Engineer: What stands out at this site on the target, a UPF0033 domain-containing protein from Alphaproteobacteria?

Analyst: A proline, sitting in a loop just before a helix bearing leucines and arginines. Every structure and outcome here is computed, and none is measured.

Engineer: Here is the target: MSADRNEHGKAEAVNEIDTRGMICPLPVLRARRALTALRPGNLLQVSCTDPAAASDFPAFCQTAGHILLESKQQDAGADWDWSHATELVFLIRRGELN

And the starting 80-residue minibinder: QSIEEEIEELAEEIVRDPGATEEAVARFFRKRGFSDSSVDELLRAIRQFFETEDAGDPDALEDLAFIISFIYRRAKARKQ

In silico complex, binder last:
């Protein structure tokens, strides 16, 4: 394993938005805005706390033509209110706009 | 008249007269046989939208139409 790149240097930066505390579909709205401002192939990571995001983001990506690369569940970050149990994180590659 | 045109008209009505939002949303969804829970869901989303976004923003109408469309499609899928 001597290669230190997966792509020819394109889209290595991961853009991030924080939508914790928002009720769907506002996380999807924020993601839509962020993705529109990116170039095709760029990456967006979205942090959410609304359980509906688990079904909403696959549906959004399918409709909008983006690629949902990862979805995971984790403990909310240290800067989040400890009474909130779960964070959902999505990694999306911007596709061509429909 | 397509559902998309009707959603855009609802978004315009809400932007034009935010004080009538609850009535407009309820009328739109109940006319189409959706439950009170779907109406409440959309009202919460719209309230949060106006609390976090600028209603005077040129994109506000498009964003609101997207929110309405998203909730509408989700509600329709649940009735299957």
């Amino acid at each position: 394993m001597s290669a230190d790149r997966n792509e020819h240097g394109k889209a290595e930066a991961v853009n991030e938005i924080d939508t914790r505390g928002m009720i769907c579909p506002l996380p999807v709205l924020r993601a839509r805005r962020a993705l529109t401002a990116l170039r095709p192939g760029n990456l967006l990571q979205v942090s959410c706390t609304d359980p509906a995001a688990a079904s909403d983001f696959p549906a959004f990506c399918q409709t909008a033509g983006h690629i949902l690369l990862e979805s995971k569940q984790q403990d909310a970050g240290a800067d989040w209110d400890w009474s909130h149990a779960t964070e959902l994180v999505f990694l999306i590659r911007r596709g061509e706009l429909n | 008249q397509s559902i998309e045109e009707e959603i855009e008209e609802l978004a315009e009505e809400i932007v034009r007269d935010p004080g009538a939002t609850e009535e407009a949303v309820a009328r739109f969804f109940r006319k189409r046989g959706f439950s009170d829970s779907s109406v409440d869901e959309l009202l919460r989303a719209i309230r949060q939208f106006f609390e976090t976004e600028d209603a005077g923003d040129p994109d506000a109408l498009e964003d609101l139409a997207f929110i309405i469309s998203f909730i509408y499609r989700r509600a329709k899928a649940r009735k299957q």

How do they meet?

Analyst: Binder helices 3 and 4 cover target P25, L26, V28 and L29. Around them, binder acids pair with target R30, R32 and R33, and binder R74 with target D56. Each round makes substitutions in the parent, the best binder so far.

Engineer: Is E6Q/F29M a predicted gain, loss or neutral for binding?

Analyst: A gain, so it becomes the parent. These positions, in binder helices 1 and 2, make no steady target contact before or after, so the interface offers no explanation.

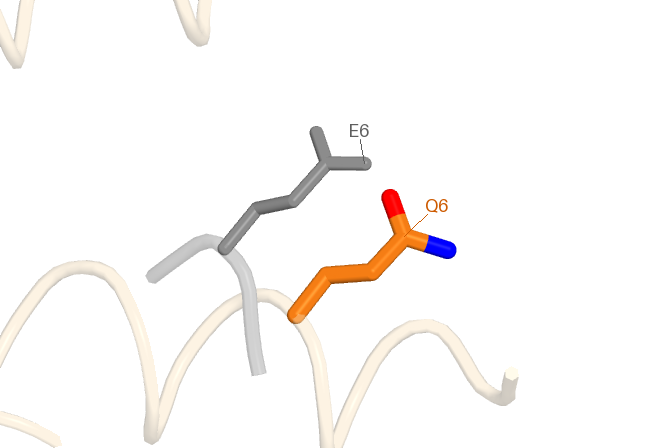
E6Q, with no target residue near enough to draw; close-ups show old side chains gray, new ones orange and target residues blue. Here and below, any dashes link polar atoms that lie close in one sampled model; only those that persist from model to model count as bonds in the text.

Engineer: If we make T52M/I67F, do we lose affinity?

Analyst: Yes, predicted affinity falls sharply. In the parent, T52 rests on target L26, and I67 on target P25 and L29. The variant has no reliable pose. Larger side chains may crowd this patch, but neither can be blamed alone.

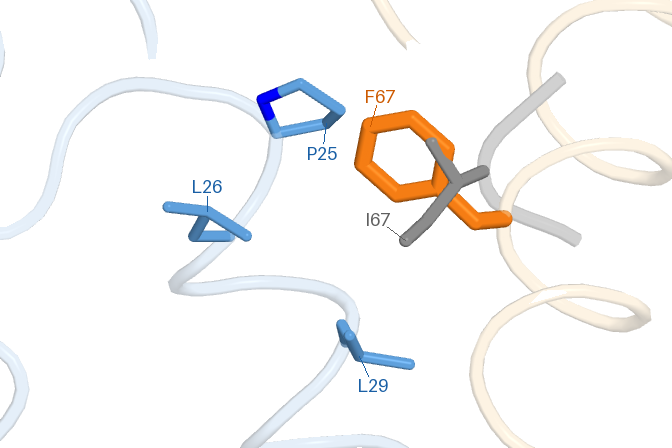
I67F with target P25, L26 and L29.

Engineer: Can E53R/R74T out-bind the parent?

Analyst: No, it is predicted to fall short. Loop residue E53 gives up its salt bridges to target R30 and R33, and position 74 its bridge to target D56. Binder D57 picks up target R33, but an arginine facing arginines probably repels.

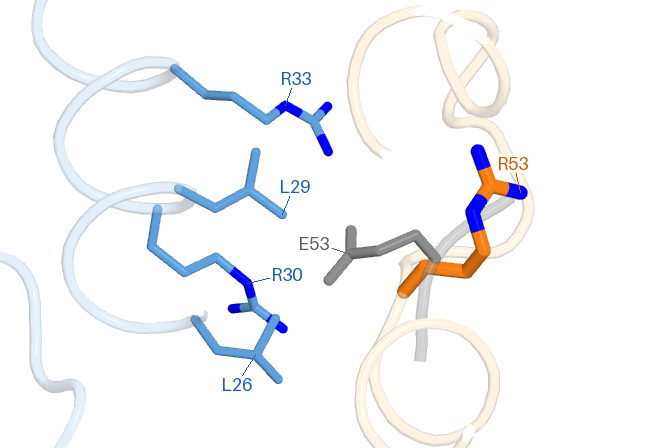
E53R with target L26, L29, R30 and R33.

Engineer: How would you classify E53I/F70K?

Analyst: Affinity-reducing, by prediction. I53 touches target R33 but cannot pair with its charge. F70 in helix 4 lies against target P25, V28 and D56, whereas K70 keeps only P25, and the pose shifts. Lysine likely covers this largely nonpolar surface poorly.

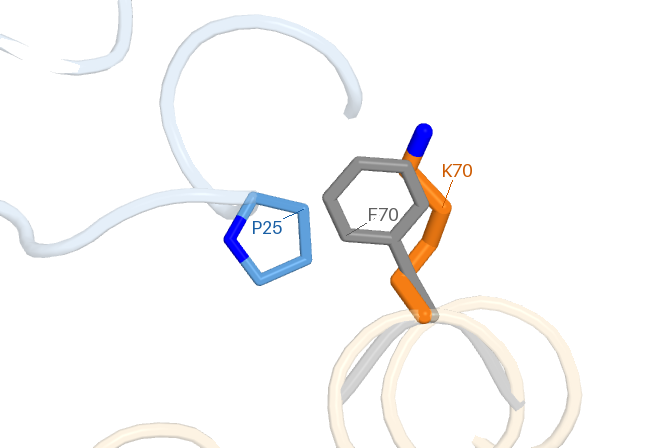
F70K with target P25, the old binder laid onto the new pose.

Engineer: Suppose F66Y/R74L were introduced. What would happen to binding?

Analyst: It is expected to weaken. F66 in helix 4 nestles among target V28, L29, R32 and F60, while Y66 loses V28 and F60, perhaps because its hydroxyl suits them badly. L74 only grazes target C24 and D56, with no salt bridge.

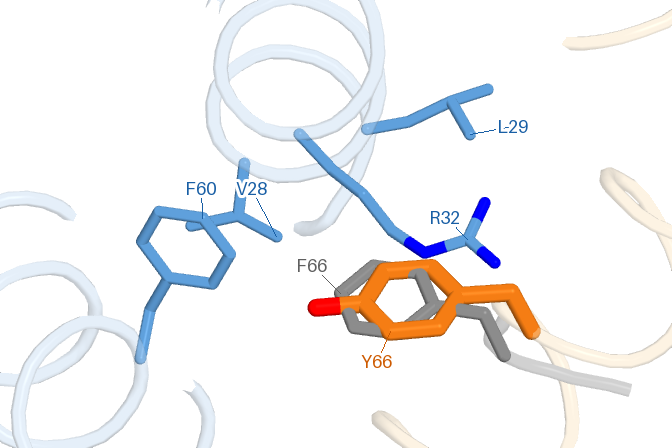
F66Y with target V28, L29, R32 and F60.

Engineer: What is the net effect of E53Q/R73D?

Analyst: A predicted loss. Neutral Q53 merely brushes target R33, and binder D57 bridging to that arginine apparently fails to compensate. Position 73 has no steady contact either way, which points toward the missing charge at 53 without proving it.

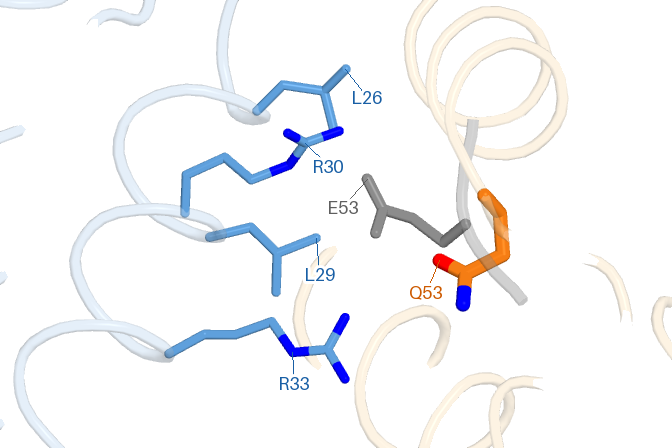
E53Q with target L26, L29, R30 and R33.

Engineer: Gain, loss or neutral for Q48N/R74Y?

Analyst: A computed loss. Q48 in helix 3 hydrogen-bonds to the backbone of target I23 and leans on L26. The shorter N48 bonds to target C24 instead and touches I23, leaving L26. Y74 skims target S55 and D56 without a charge to offer.

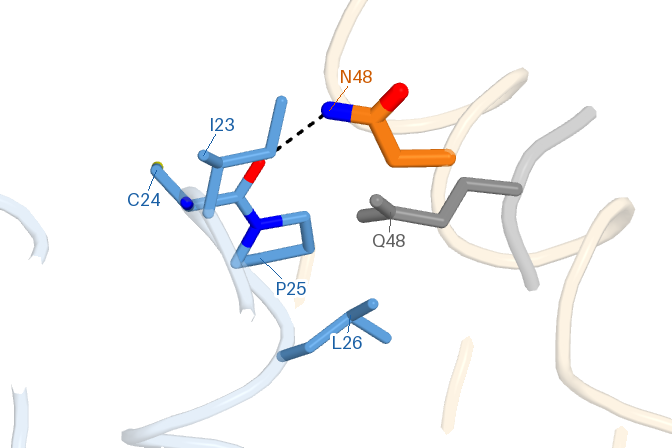
Q48N with target I23, C24, P25 and L26.

Engineer: Does F66M/R74I cost us affinity?

Analyst: Yes, heavily in the prediction, and no dependable pose emerges. It removes both the ring beside target V28 and F60 and the charge paired with target D56, plausibly too much anchoring to lose at once.

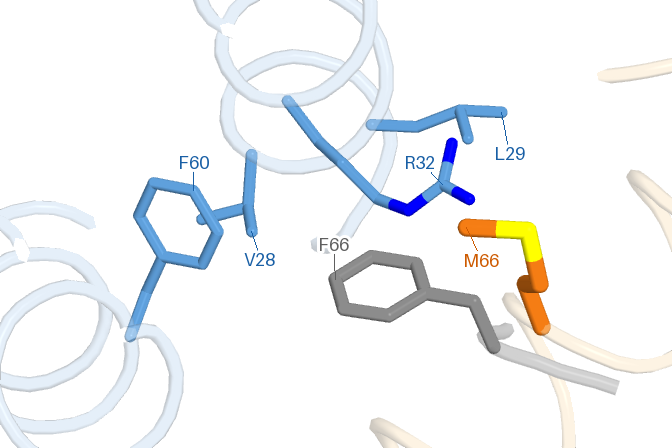
F66M with target V28, L29, R32 and F60.

Engineer: Can E53Q/D63N beat the parent?

Analyst: No, modelled binding is weaker. N63 in helix 4 still touches target L29 but drops the salt bridges D63 makes to R32 and R33, and Q53 again hardly reaches R33. Amides keep the shape of these acids, so charge seems to be what counts.

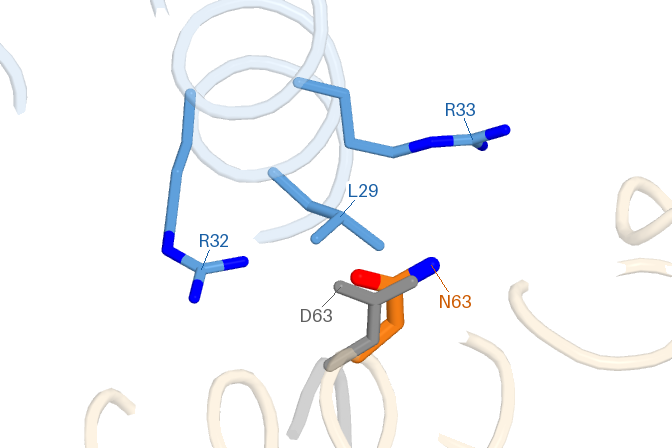
D63N with target L29, R32 and R33.

Engineer: Is Q48M/F66Y affinity-enhancing, affinity-reducing or neutral?

Analyst: Strongly affinity-reducing, as computed. M48 lies against target M22, I23 and L26, but its side chain cannot donate the hydrogen bond to the I23 backbone. Y66 loses target R32 and F60. Binder D54 gains bridges to target R30 and R33, while E53 lets go of R33.

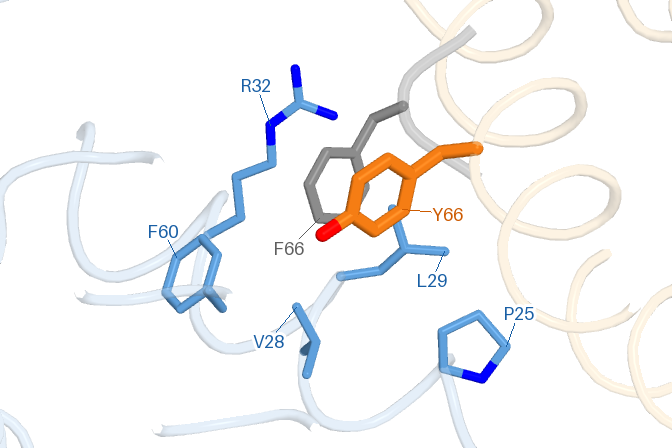
F66Y with target P25, V28, L29, R32 and F60.

Engineer: What would D59T/I71V do to binding?

Analyst: It is predicted to improve, and both substitutions carry forward. In helix 4, position 59 makes no steady contact either way, and the smaller V71 stays on target P25. Binder E53 now also touches target L29, and R74 presses against target D56. The helix may settle closer, though neither substitution is isolated.

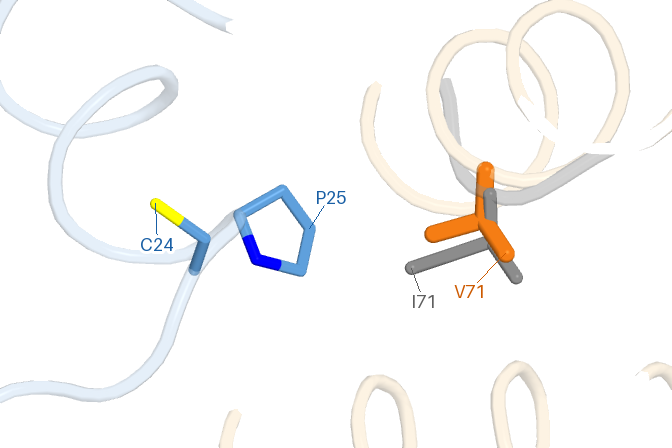
I71V with target C24 and P25.

Engineer: And the net effect of F49M/R74F?

Analyst: A large predicted loss. M49 in helix 3 keeps the contact F49 has with target L29, though binder E53 loses its own. F74 abandons target D56 for A59, and that nonpolar contact seems a poor trade for a salt bridge.

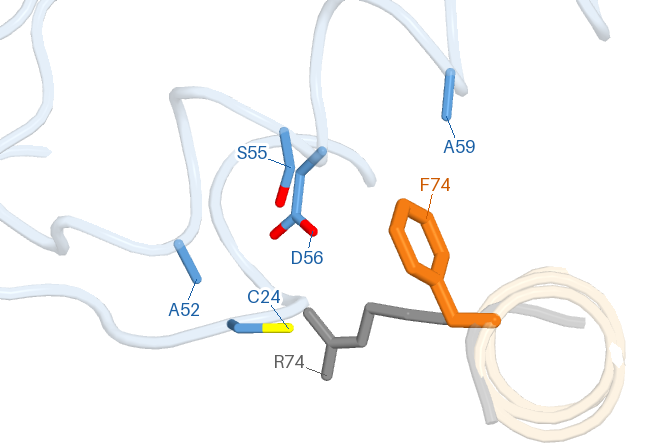
R74F with target C24, A52, S55, D56 and A59.

Engineer: How would you label E62D/R74K?

Analyst: A predicted gain, making it the new parent. D62 in helix 4 still pairs with target R32, and K74 with target D56. Both charges survive on smaller side chains, though the contacts do not show why that is better.

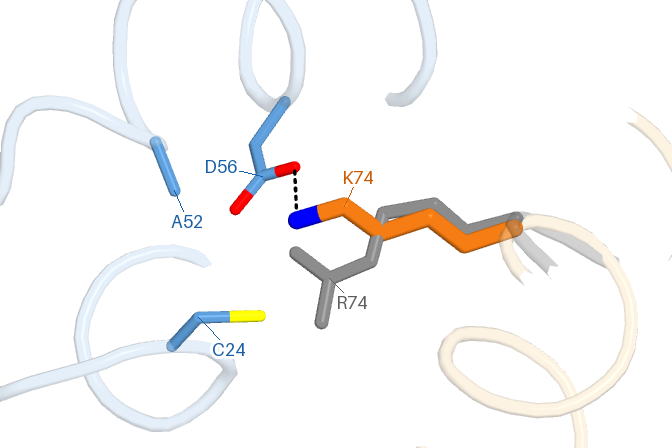
R74K with target C24, A52 and D56.

Engineer: Do we lose affinity with E22R/F49Y?

Analyst: Yes, computed affinity falls. Position 22 in binder helix 2 stays clear of the target. Y49 still touches target L29, but binder D63 loses its bridge to target R32. The added hydroxyl may disturb that neighborhood.

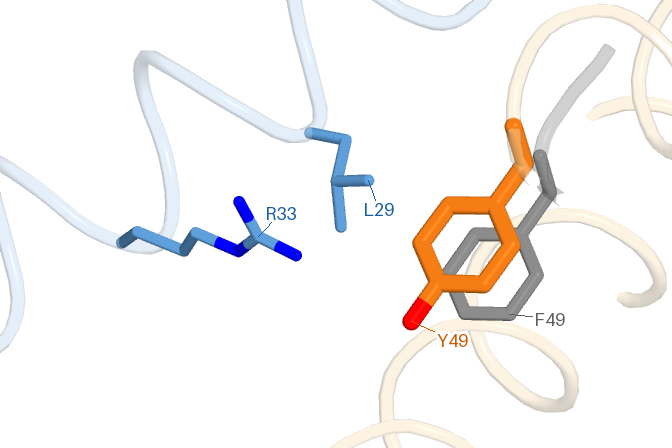
F49Y with target L29 and R33.

Engineer: Can T52K/D62E bind more tightly than the parent?

Analyst: No, it is predicted to fall far short, with no trustworthy pose. Glutamate at 62 pairs with target R32 in earlier parents, so suspicion falls on K52, which replaces a threonine on target L26 with a positive charge near the target's arginines.

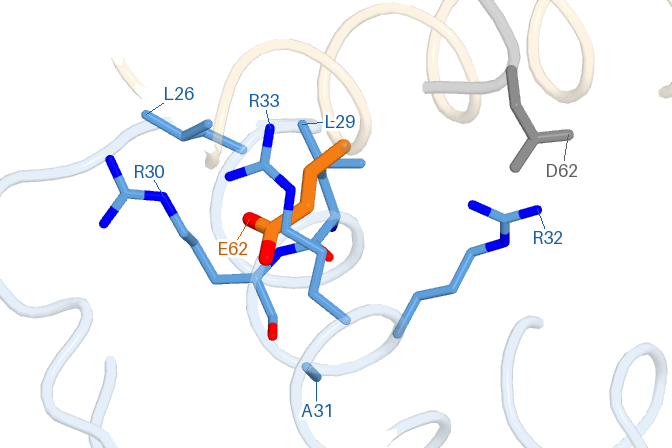
D62E with target L26, L29, R30, A31, R32 and R33, the variant laid onto the parent's pose.

Engineer: Which class does A24R/S37E fall into?

Analyst: Neutral in the prediction, so the parent stays. These positions, in binder helices 2 and 3, have no steady hold on the target before or after.

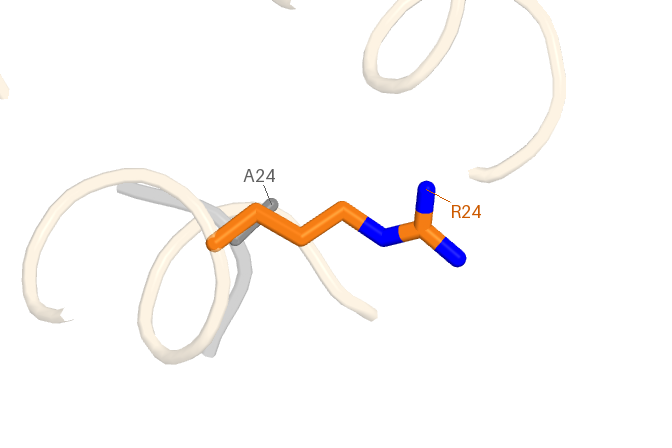
A24R, with no target residue near enough to draw.

Engineer: Suppose we introduce T52L/V71T. What happens?

Analyst: Probably little change in predicted binding, and the parent stands. L52 moves from target L26 to M22, while T71 only grazes target P25. Binder F49 takes up target L26 and Q48 adds a backbone bond to target G21, perhaps offsetting the lost contacts of binder A45 with P25 and binder D63 with R32.

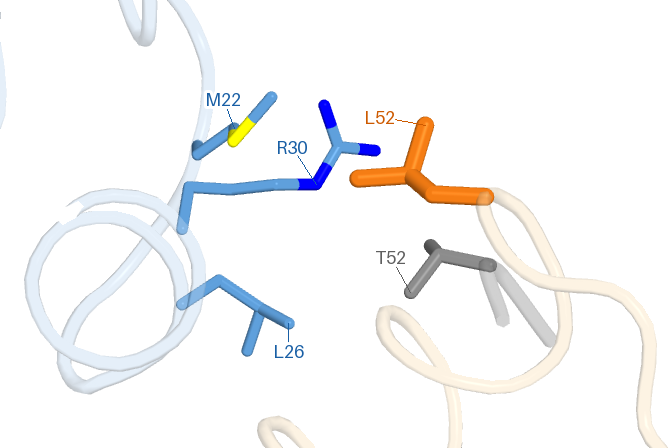
T52L with target M22, L26 and R30.

Engineer: Which design comes out best?

Analyst: The one carrying E6Q/F29M/D59T/E62D/I71V/R74K, predicted to bind far better than the start, with a confidently modelled interface. Its sequence is: QSIEEQIEELAEEIVRDPGATEEAVARFMRKRGFSDSSVDELLRAIRQFFETEDAGDPTALDDLAFIISFVYRKAKARKQ

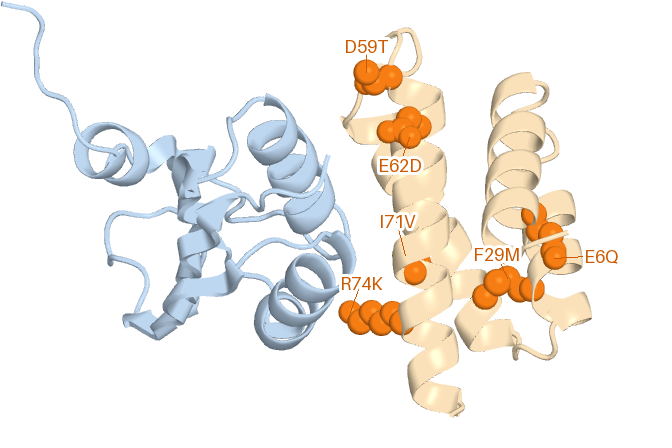
The final complex, with the target pale blue, the binder pale orange and side chains that differ from the start as orange spheres.

Engineer: So what does this target want from a binder?

Analyst: The predictions favor a nonpolar center over target P25, V28, L29 and F60, built from phenylalanines at binder 49, 66 and 70 and aliphatic residues at 67 and 71. Beside it, binder R44 and Q48 hydrogen-bond to the target's loop backbone, A45 sits on P25 and T52 on L26.

At the edges they favor complementary charge: aspartates at binder 62 and 63 for target R32 and R33, and a positive residue at 74, lysine in the best design, for target D56. Glutamate at 53 is also favored, although it is not among the final model's contacts.

Since substitutions come in pairs, individual blame remains an inference. Still, the predictions argue against removing those charges, placing positive residues at 52, 53 or 70, adding hydroxyls to the rings at 49 or 66, or putting an aromatic ring at 67.